Nanobody design against leucyl/phenylalanyl-tRNA--protein transferase

The site on leucyl/phenylalanyl-tRNA--protein transferase from Pseudomonadota posed a problem of mixed chemistry. Aromatic and aliphatic side chains lay among charged groups and loops rich in proline and glycine, so a binder had to cover nonpolar surface while leaving polar groups access to partners or water. All structures and outcomes described here were computed, and none was measured experimentally.

Target sequence: MIPWLAEHTPFPPVASARQEPNGLLAAGGSLTPERLLSAYRRGIFPWFSPGEPLLWWSPDPRMVLIPGEFKLSGSLAKVLRSSAFELRIDSAFEQVMKECAAPRGDQPGTWISDEMIAAYVELHRLGHAHSIESWQNGKLAGGLYGVAIGRMFYGESMFSRVSNASKIALHHLCQQPYDLIDCQMHTPHLASLGARLLPRDQFIASVSELTRINSTLAP

Starting nanobody sequence: EVQVVESGGGLVQPGGSLRLSCAASGFDLSDPYSPIAWYRQAPGNQHERVAIISLVGFTEYRDSVKGRFTISRDNAKNTGYLQMNSLKSEDTAVYYCATLGPGDDHIGGRKDYWGQGTQVTVSS

Predicted structure:
Amino acid sequence: MIPWLAEHTPFPPVASARQEPNGLLAAGGSLTPERLLSAYRRGIFPWFSPGEPLLWWSPDPRMVLIPGEFKLSGSLAKVLRSSAFELRIDSAFEQVMKECAAPRGDQPGTWISDEMIAAYVELHRLGHAHSIESWQNGKLAGGLYGVAIGRMFYGESMFSRVSNASKIALHHLCQQPYDLIDCQMHTPHLASLGARLLPRDQFIASVSELTRINSTLAP
Amino acid sequence: EVQVVESGGGLVQPGGSLRLSCAASGFDLSDPYSPIAWYRQAPGNQHERVAIISLVGFTEYRDSVKGRFTISRDNAKNTGYLQMNSLKSEDTAVYYCATLGPGDDHIGGRKDYWGQGTQVTVSS
């Protein structure tokens, strides 16, 4: 059984998160900027589906990408040299988030709620959430968004409409002044790009250190 | 291959019952925090969500099916279910299962997966 949070109830210790499902920590609370930033500083993120209450997670282990460990394949290096994409930061945050949520083909809607979108657009307005974008021929070809605190970047989602567009954006993120990128959970795709699993205790220790360091995302 | 496949549709008389199944393959429904939803589409209409069940068992139903339909999941069998009772002619549609699974184009590793659909026909 997980605790239900009132508006100002502190998060429980991450060690109390369930093993099944992996990382389920608490329910309820709010998506205010203060609550979200408090959660991220403790290695906690929100994820919930339509019909669910707000749910908070801290899985063990945690997938991370260390920028220096990004695997730049020969084919991706060729794409970079070709200058096929223009990279921008924060020029279309809401559009990036909506693209990450967009349905494919003629299937109905996204699993990401309007409430979640509004919350992260507000974090962006306040300077805490950022997008990295790949543009081609004046059109948004791919991108990613996430939350930055100090030298931590908490990756939320990415999308690609053109081959390699999201990989190019992720490579550009690795050139920014962050020491660790949170990828939440393992996928074979992120592993192929150099991401790896980190025990939750080690992840939390890194977060504590890196969120005390002043940093700004370079334009 | 990551996919979901529906089964259990058919022809039934008004007041009858059917049980639809949604079998996932190529990934574990408990990984990566996958809800299961049932949608339906009658000819000429848009898809509408009928029911959804979260990984942890929270459910939501379309008003027109409350009390008649029950969504459930068996994570050990990697399968979701829609028990449809007291069926009406208005329930005639193609029923689709949808979920989230691992995705190659997401940092969070989640992508929509939809089955091909199973026909339910309620007719005397």
């Amino acid at each position: 059984m997980i605790p239900w949070l009132a508006e100002h109830t502190p998060f429980p210790p991450v060690a109390s998160a369930r093993q099944e499902p992996n990382g389920l920590l608490a329910a309820g609370g709010s998506l205010t900027p203060e609550r979200l930033l408090s959660a991220y500083r403790r290695g906690i993120f929100p994820w919930f589906s339509p019909g669910e209450p707000l749910l908070w997670w801290s899985p063990d282990p945690r997938m991370v990408l260390i920028p220096g460990e990004f695997k730049l394949s020969g084919s991706l290096a060729k794409v970079l040299r070709s200058s096929a994409f223009e990279l921008r930061i924060d020029s279309a945050f809401e559009q990036v988030m909506k693209e990450c949520a967009a349905p494919r083909g003629d299937q109905p809607g996204t699993w990401i709620s309007d409430e979640m979108i509004a919350a992260y657009v507000e974090l962006h307005r306040l300077g805490h959430a950022h997008s990295i974008e790949s543009w081609q021929n004046g059109k948004l070809a791919g991108g990613l968004y996430g939350v930055a605190i100090g030298r931590m970047f908490y990756g939320e989602s990415m999308f690609s409409r053109v081959s390699n567009a999201s990989k190019i954006a992720l490579h550009h993120l690795c050139q920014q002044p962050y020491d660790l990128i949170d990828c939440q959970m393992h996928t074979p795709h992120l592993a192929s790009l150099g991401a790896r699993l980190l025990p939750r205790d080690q992840f939390i220790a890194s977060v504590s250190e890196l969120t005390r360091i002043n940093s700004t995302l370079a334009p | 291959e990551v996919q979901v496949v529906e089964s259990g549709g058919g022809l039934v008389q008004p007041g009858g019952s059917l049980r639809l199944s949604c079998a996932a393959s190529g990934f574990d429904l408990s990984d990566p925090y996958s809800p299961i939803a049932w949608y339906r589409q009658a000819p000429g209409n848009q898809h509408e969500r009928v029911a959804i069940i979260s990984l942890v068992g929270f459910t939501e139903y379309r008003d027109s099916v409350k009390g008649r339909f029950t969504i459930s999941r068996d994570n050990a069998k990697n399968t979701g279910y829609l028990q449809m009772n007291s069926l009406k002619s208005e329930d005639t549609a193609v029923y689709y299962c949808a979920t989230l699974g691992p995705g190659d184009d997401h940092i969070g590793g989640r992508k929509d997966y939809w089955g091909q659909g199973t026909q339910v026909t309620v007719s005397s």

Residues were numbered sequentially along each chain, without an antibody numbering scheme. Each mutant was made from and compared with the reference, the best design up to that point.

Ile52Lys, in CDR2, gave a large predicted loss. The isoleucine had rested against target Pro50 and Trp111, whereas the lysine mutant could not be placed on the target reliably. A charge was probably unwelcome between these largely nonpolar rings, and the starting design remained the reference.

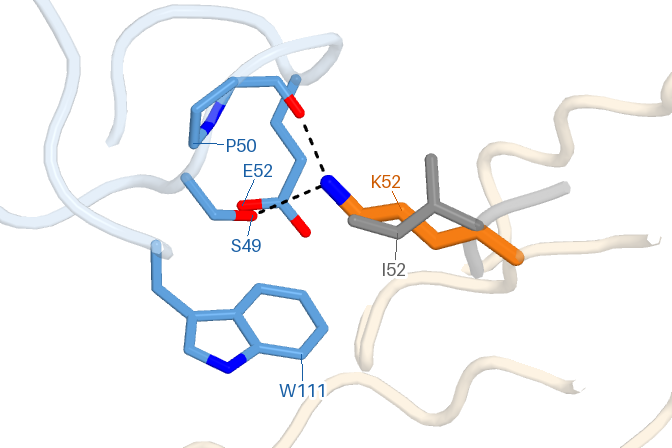
Ile52Lys is shown with the old side chain in gray, the new one in orange, and target Ser49, Pro50, Glu52 and Trp111 in blue. Throughout, dashed lines are the polar contacts of just the one model drawn; only those that persist from model to model count as bonds in the text.

With Ser54Phe, also in CDR2, predicted binding was greatly reduced. The serine had touched and hydrogen-bonded to target Glu52, and no dependable binding arrangement emerged for the mutant. Phenylalanine both removed the hydroxyl and added bulk, either of which might have been responsible. Serine was retained.

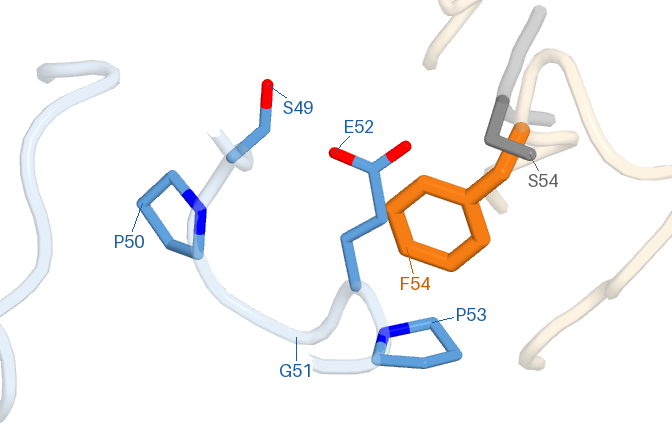
Ser54Phe is shown beside the target loop from Ser49 to Pro53.

Pro32Tyr, in CDR1, was predicted to be advantageous and became the reference. Proline had only grazed target Met185, and tyrosine extended that light contact to His186, Thr187 and Pro188. Such marginal contacts did not clearly explain the gain, although releasing proline's backbone constraint may have helped the loop settle.

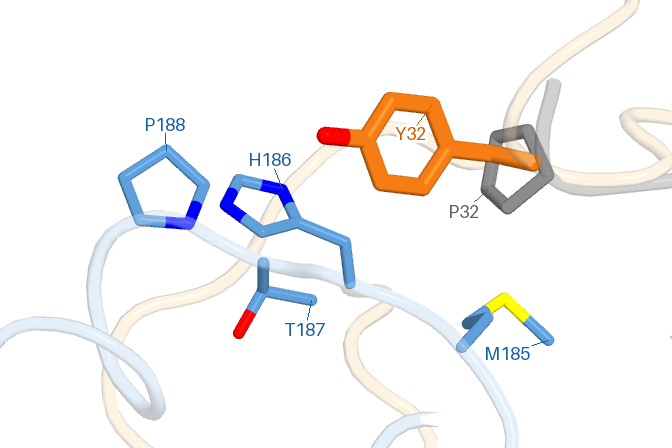
Pro32Tyr is shown with target Met185, His186, Thr187 and Pro188.

Ile107Phe, in CDR3, improved predicted binding. Isoleucine had occupied a pocket formed by target Leu144, Gly155, Ser157 and Met158. Phenylalanine kept all of these except Leu144 and also reached Glu156, Leu170, Ile181, Cys183 and Leu190, while binder Ala98 came against target Trp111. The larger side chain appeared to fill this mostly hydrophobic pocket more completely. Phe107 joined Tyr32 in the reference.

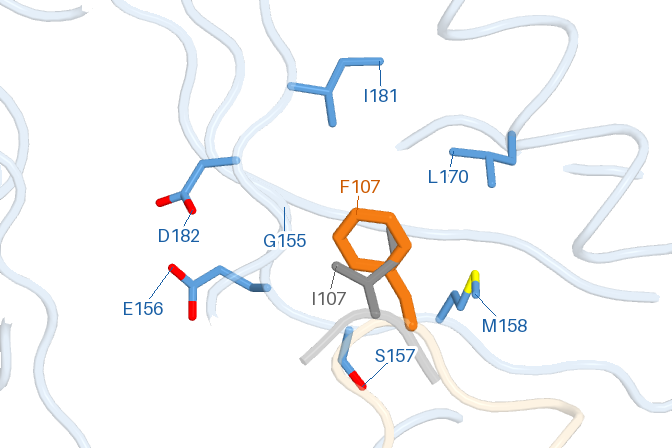
Ile107Phe is shown with target Gly155 to Met158, Leu170, Ile181 and Asp182.

The CDR1 change Tyr33Arg brought a predicted loss and was not kept. Tyrosine had hydrogen-bonded to the backbone of target Asn22 and lain against Phe45, Trp47, Trp57 and Met185. Arginine preserved the aromatic contacts and bonded to target Gln184, but gave up Asn22 and Met185. Binder Asp112 also lost its hydrogen bond to target Trp111, and new contacts from binder Val56 and Phe58 evidently did not compensate. A flexible, charged side chain seemed a poor substitute for the phenol ring.

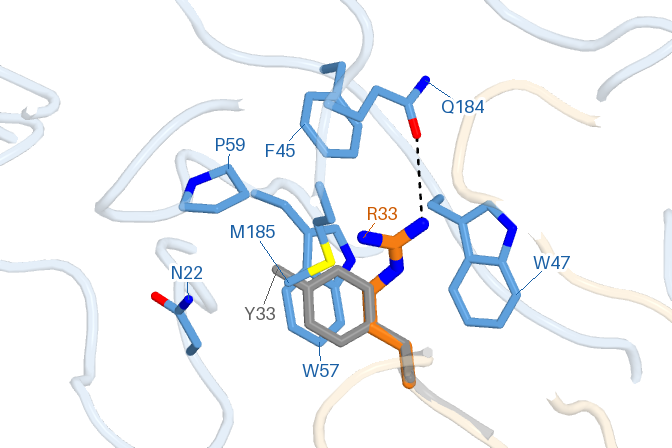
Tyr33Arg is shown among target Asn22, Phe45, Trp47, Trp57, Gln184 and Met185.

Asp112Leu, in CDR3, produced a predicted gain. Aspartate had touched and hydrogen-bonded to target Trp111, while leucine lay against both that residue and Pro108. Binder framework residue Tyr39 now contacted Trp111 and formed its own hydrogen bond to it. The likely benefit was more nonpolar cover for the tryptophan without leaving it short of a polar partner. The reference now carried Tyr32, Phe107 and Leu112.

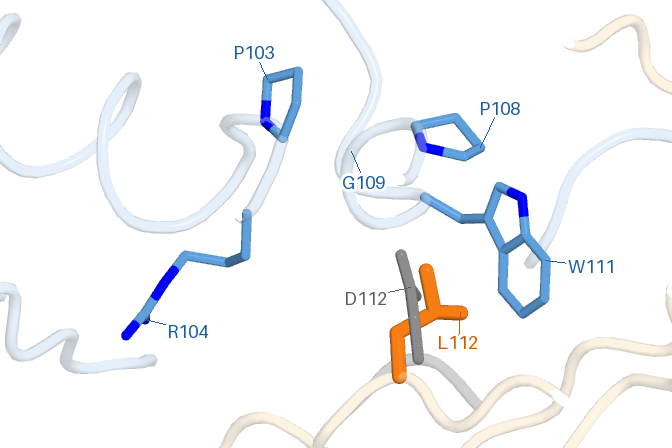
Asp112Leu is shown with target Pro103, Arg104, Pro108, Gly109 and Trp111.

Phe107Ile, which restored the starting residue, was predicted to be highly damaging. Isoleucine still met target Gly155, Ser157 and Met158 but lacked the ring's contacts with Leu144, Leu170 and Cys183. Elsewhere, binder Tyr33 parted from target Phe45, and binder Tyr39 and Ile52 no longer lay against target Trp111. This suggested that a well-filled pocket also steadied other parts of the interface, and Phe107 stayed.

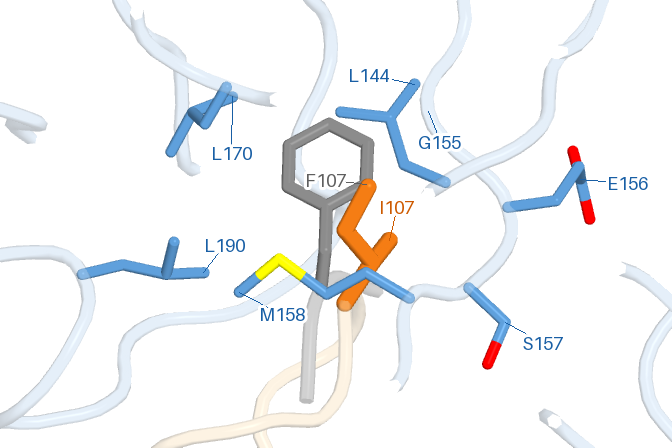
Phe107Ile is shown with target Leu144, Gly155 to Met158, Leu170 and Leu190.

For Tyr33Phe, predicted binding was sharply reduced. The ring remained against target Phe45, Trp47 and Trp57, but the hydrogen bond to the Asn22 backbone and the contact with Met185 disappeared. Binder Tyr39 and Arg49 also lost packing, and a new salt bridge from binder Asp105 to target Arg104 did not rescue the mutant. Because only the hydroxyl had been removed, it appeared to be an important anchor. The reference kept tyrosine.

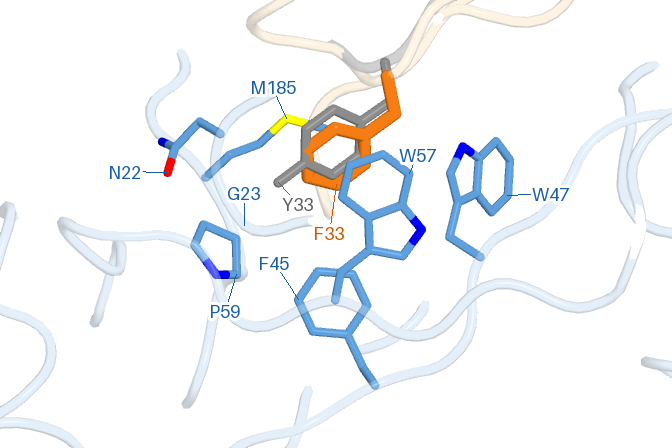
Tyr33Phe is shown with target Asn22, Gly23, Phe45, Trp47, Trp57 and Met185.

Tyr33Arg, tried again now that the reference contained Leu112, gave a large predicted loss and was discarded. This time arginine touched target Trp47, Trp57 and Met185 but lost Phe45 and the bond to Asn22. A new hydrogen bond from binder Glu60 to the backbone of target Gly51 was not enough. Every replacement of Tyr33 had lacked the Asn22 bond, making that the most consistent explanation.

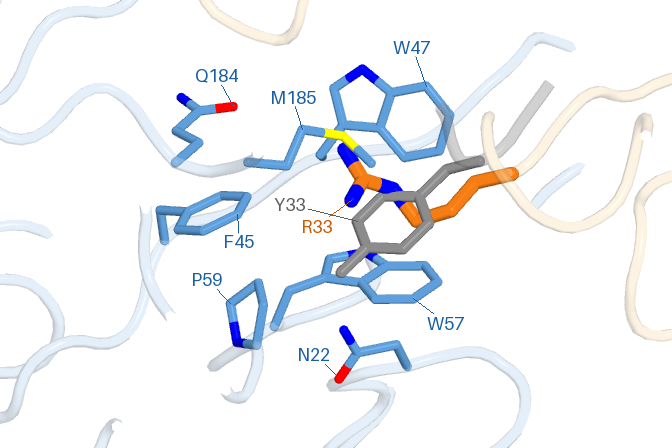
Tyr33Arg is shown in the Leu112 background with target Asn22, Phe45, Trp47, Trp57, Gln184 and Met185.

Ile52Ala, in CDR2, was predicted to be severely damaging. Alanine made no lasting contact where isoleucine had spanned target Pro50 and Trp111, and binder Tyr39 and Ala98 lost their hold on that tryptophan as well. Together with the lysine result, this implied that the position needed a side chain both sizeable and nonpolar. Ile52 was retained.

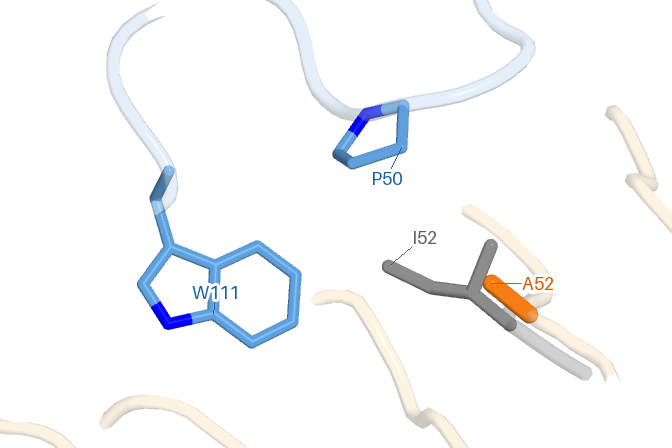
Ile52Ala is shown next to target Pro50 and Trp111.

Glu60Asp, in CDR2, reduced predicted binding and was not carried forward. Both acids touched target Gly51, so the contacts did not explain why the shorter one fared worse.

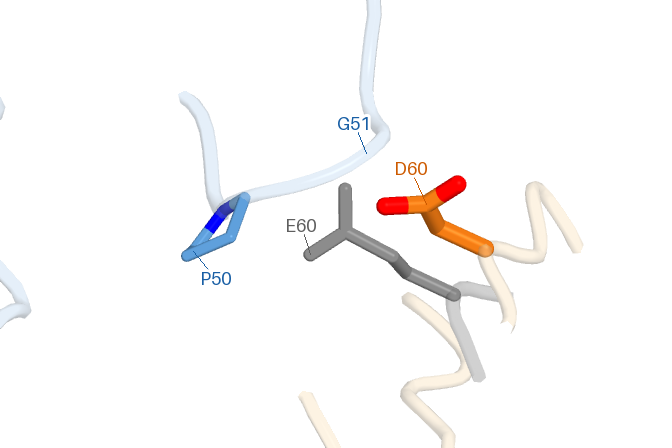
Glu60Asp is shown near target Pro50 and Gly51.

Leu112Trp, in CDR3, resulted in a large predicted loss. The new residue exchanged leucine's packing against target Pro108 and Trp111 for contact with Gln107 and hydrogen bonds to Gln107 and the Gly109 backbone. Binder Pro35 and Ala37 also separated from target Trp111. The indole was probably too large for the space that leucine fitted, and the added hydrogen bonds did not repay the lost packing. Leucine stayed in the reference.

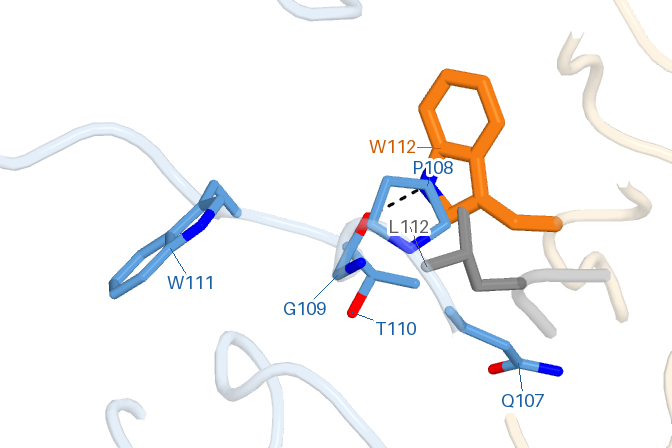
Leu112Trp is shown along the target loop from Gln107 to Trp111.

Under Leu100Lys, another CDR3 change, predicted binding was greatly reduced, and the reference stood. Lysine touched target Trp47 and Trp111 just as leucine had, but presumably at the cost of partly burying a charge. The wider interface also loosened, as binder Tyr33 left target Phe45, binder Ile52 left target Trp111, and binder Ser54 lost its hydrogen bond to target Glu52.

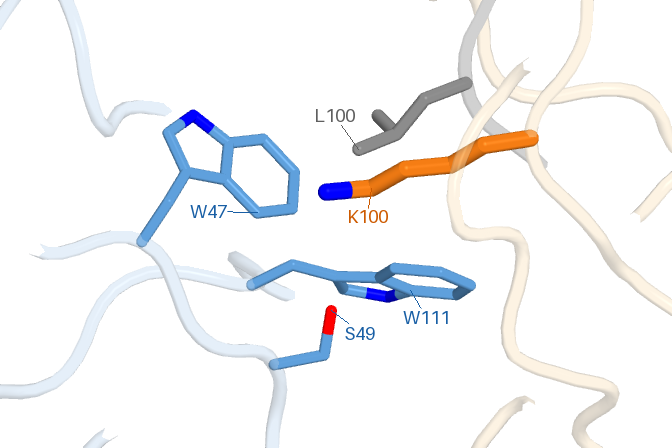
Leu100Lys is shown with target Trp47, Ser49 and Trp111.

Gly103Lys, in CDR3, was predicted to be strongly damaging and was not adopted. Glycine had only brushed target His189, whereas lysine hydrogen-bonded to the backbone of target Met158. Binder Asp105 replaced Asp104 in packing against target His189, and binder Tyr33 traded target Phe45 for Pro21. Glycine may have allowed a loop shape that lysine disturbed, though the contacts alone did not account for so large a loss.

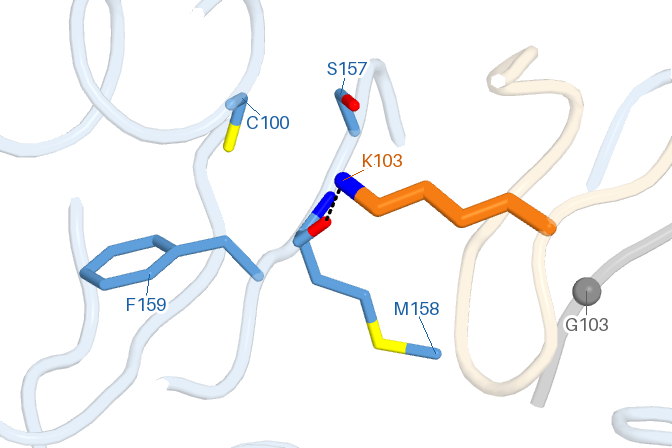
Gly103Lys is shown with target Cys100, Ser157, Met158 and Phe159.

Phe107Asn led to a large predicted loss. Where phenylalanine had filled the pocket, asparagine made only glancing contact with target Cys100, Trp111, Ile112, Ser157 and Met158. The nanobody shifted on the target, and its Tyr33, Tyr39 and Arg49 each lost packing. A small polar amide seemed unable to hold this hydrophobic pocket, so Phe107 was kept.

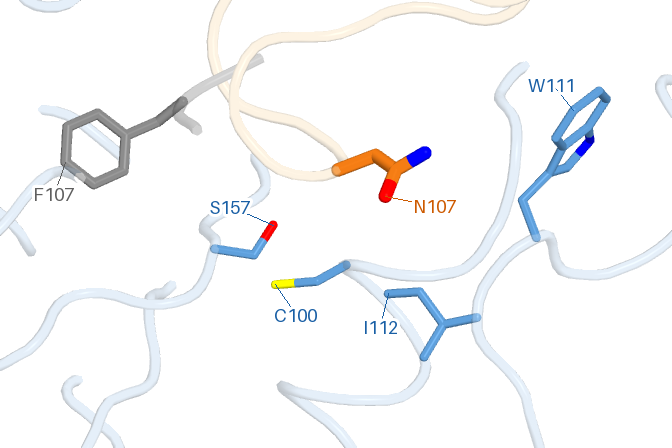
Phe107Asn is shown with the old binder laid onto the new pose, near target Cys100, Trp111, Ile112 and Ser157.

The best design overall combined Pro32Tyr, Ile107Phe and Asp112Leu. Its predicted binding was greatly improved over the start, and its interface was modelled with confidence.

Final nanobody sequence: EVQVVESGGGLVQPGGSLRLSCAASGFDLSDYYSPIAWYRQAPGNQHERVAIISLVGFTEYRDSVKGRFTISRDNAKNTGYLQMNSLKSEDTAVYYCATLGPGDDHFGGRKLYWGQGTQVTVSS

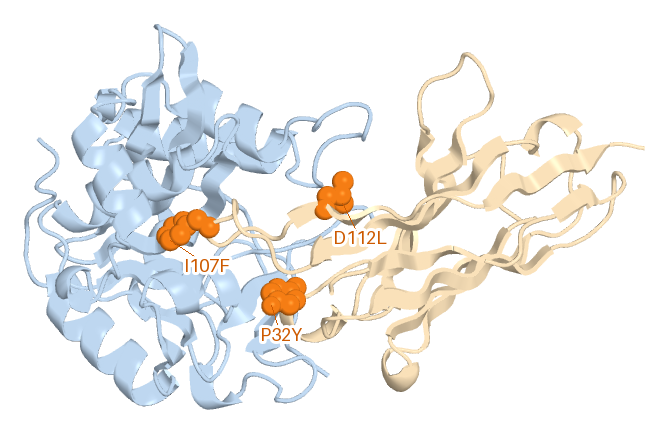
The whole final complex is shown with the target in pale blue, the binder in pale orange, and the changed side chains Tyr32, Phe107 and Leu112 as orange spheres.

The predictions favored a binder anchored by well-fitted hydrophobic side chains. Position 107 did best with phenylalanine in the pocket lined by target Leu144, Met158, Leu170 and Cys183. Position 33 called for tyrosine, with its ring against target Phe45, Trp47 and Trp57 and its hydroxyl available to the Asn22 backbone. Around target Trp111, the favored arrangement had medium-sized aliphatic residues at binder positions 52, 100 and 112, with Tyr39 supplying a hydrogen bond. Elsewhere on the binder, the predictions preferred tyrosine at 32, serine at 54, glutamate at 60 and glycine at 103. They argued against charge at 33, 52, 100 or 112, smaller side chains at 52 or 107, and excess bulk at 54, 103 or 112. New hydrogen bonds or salt bridges were not predicted to compensate when these anchoring contacts were lost.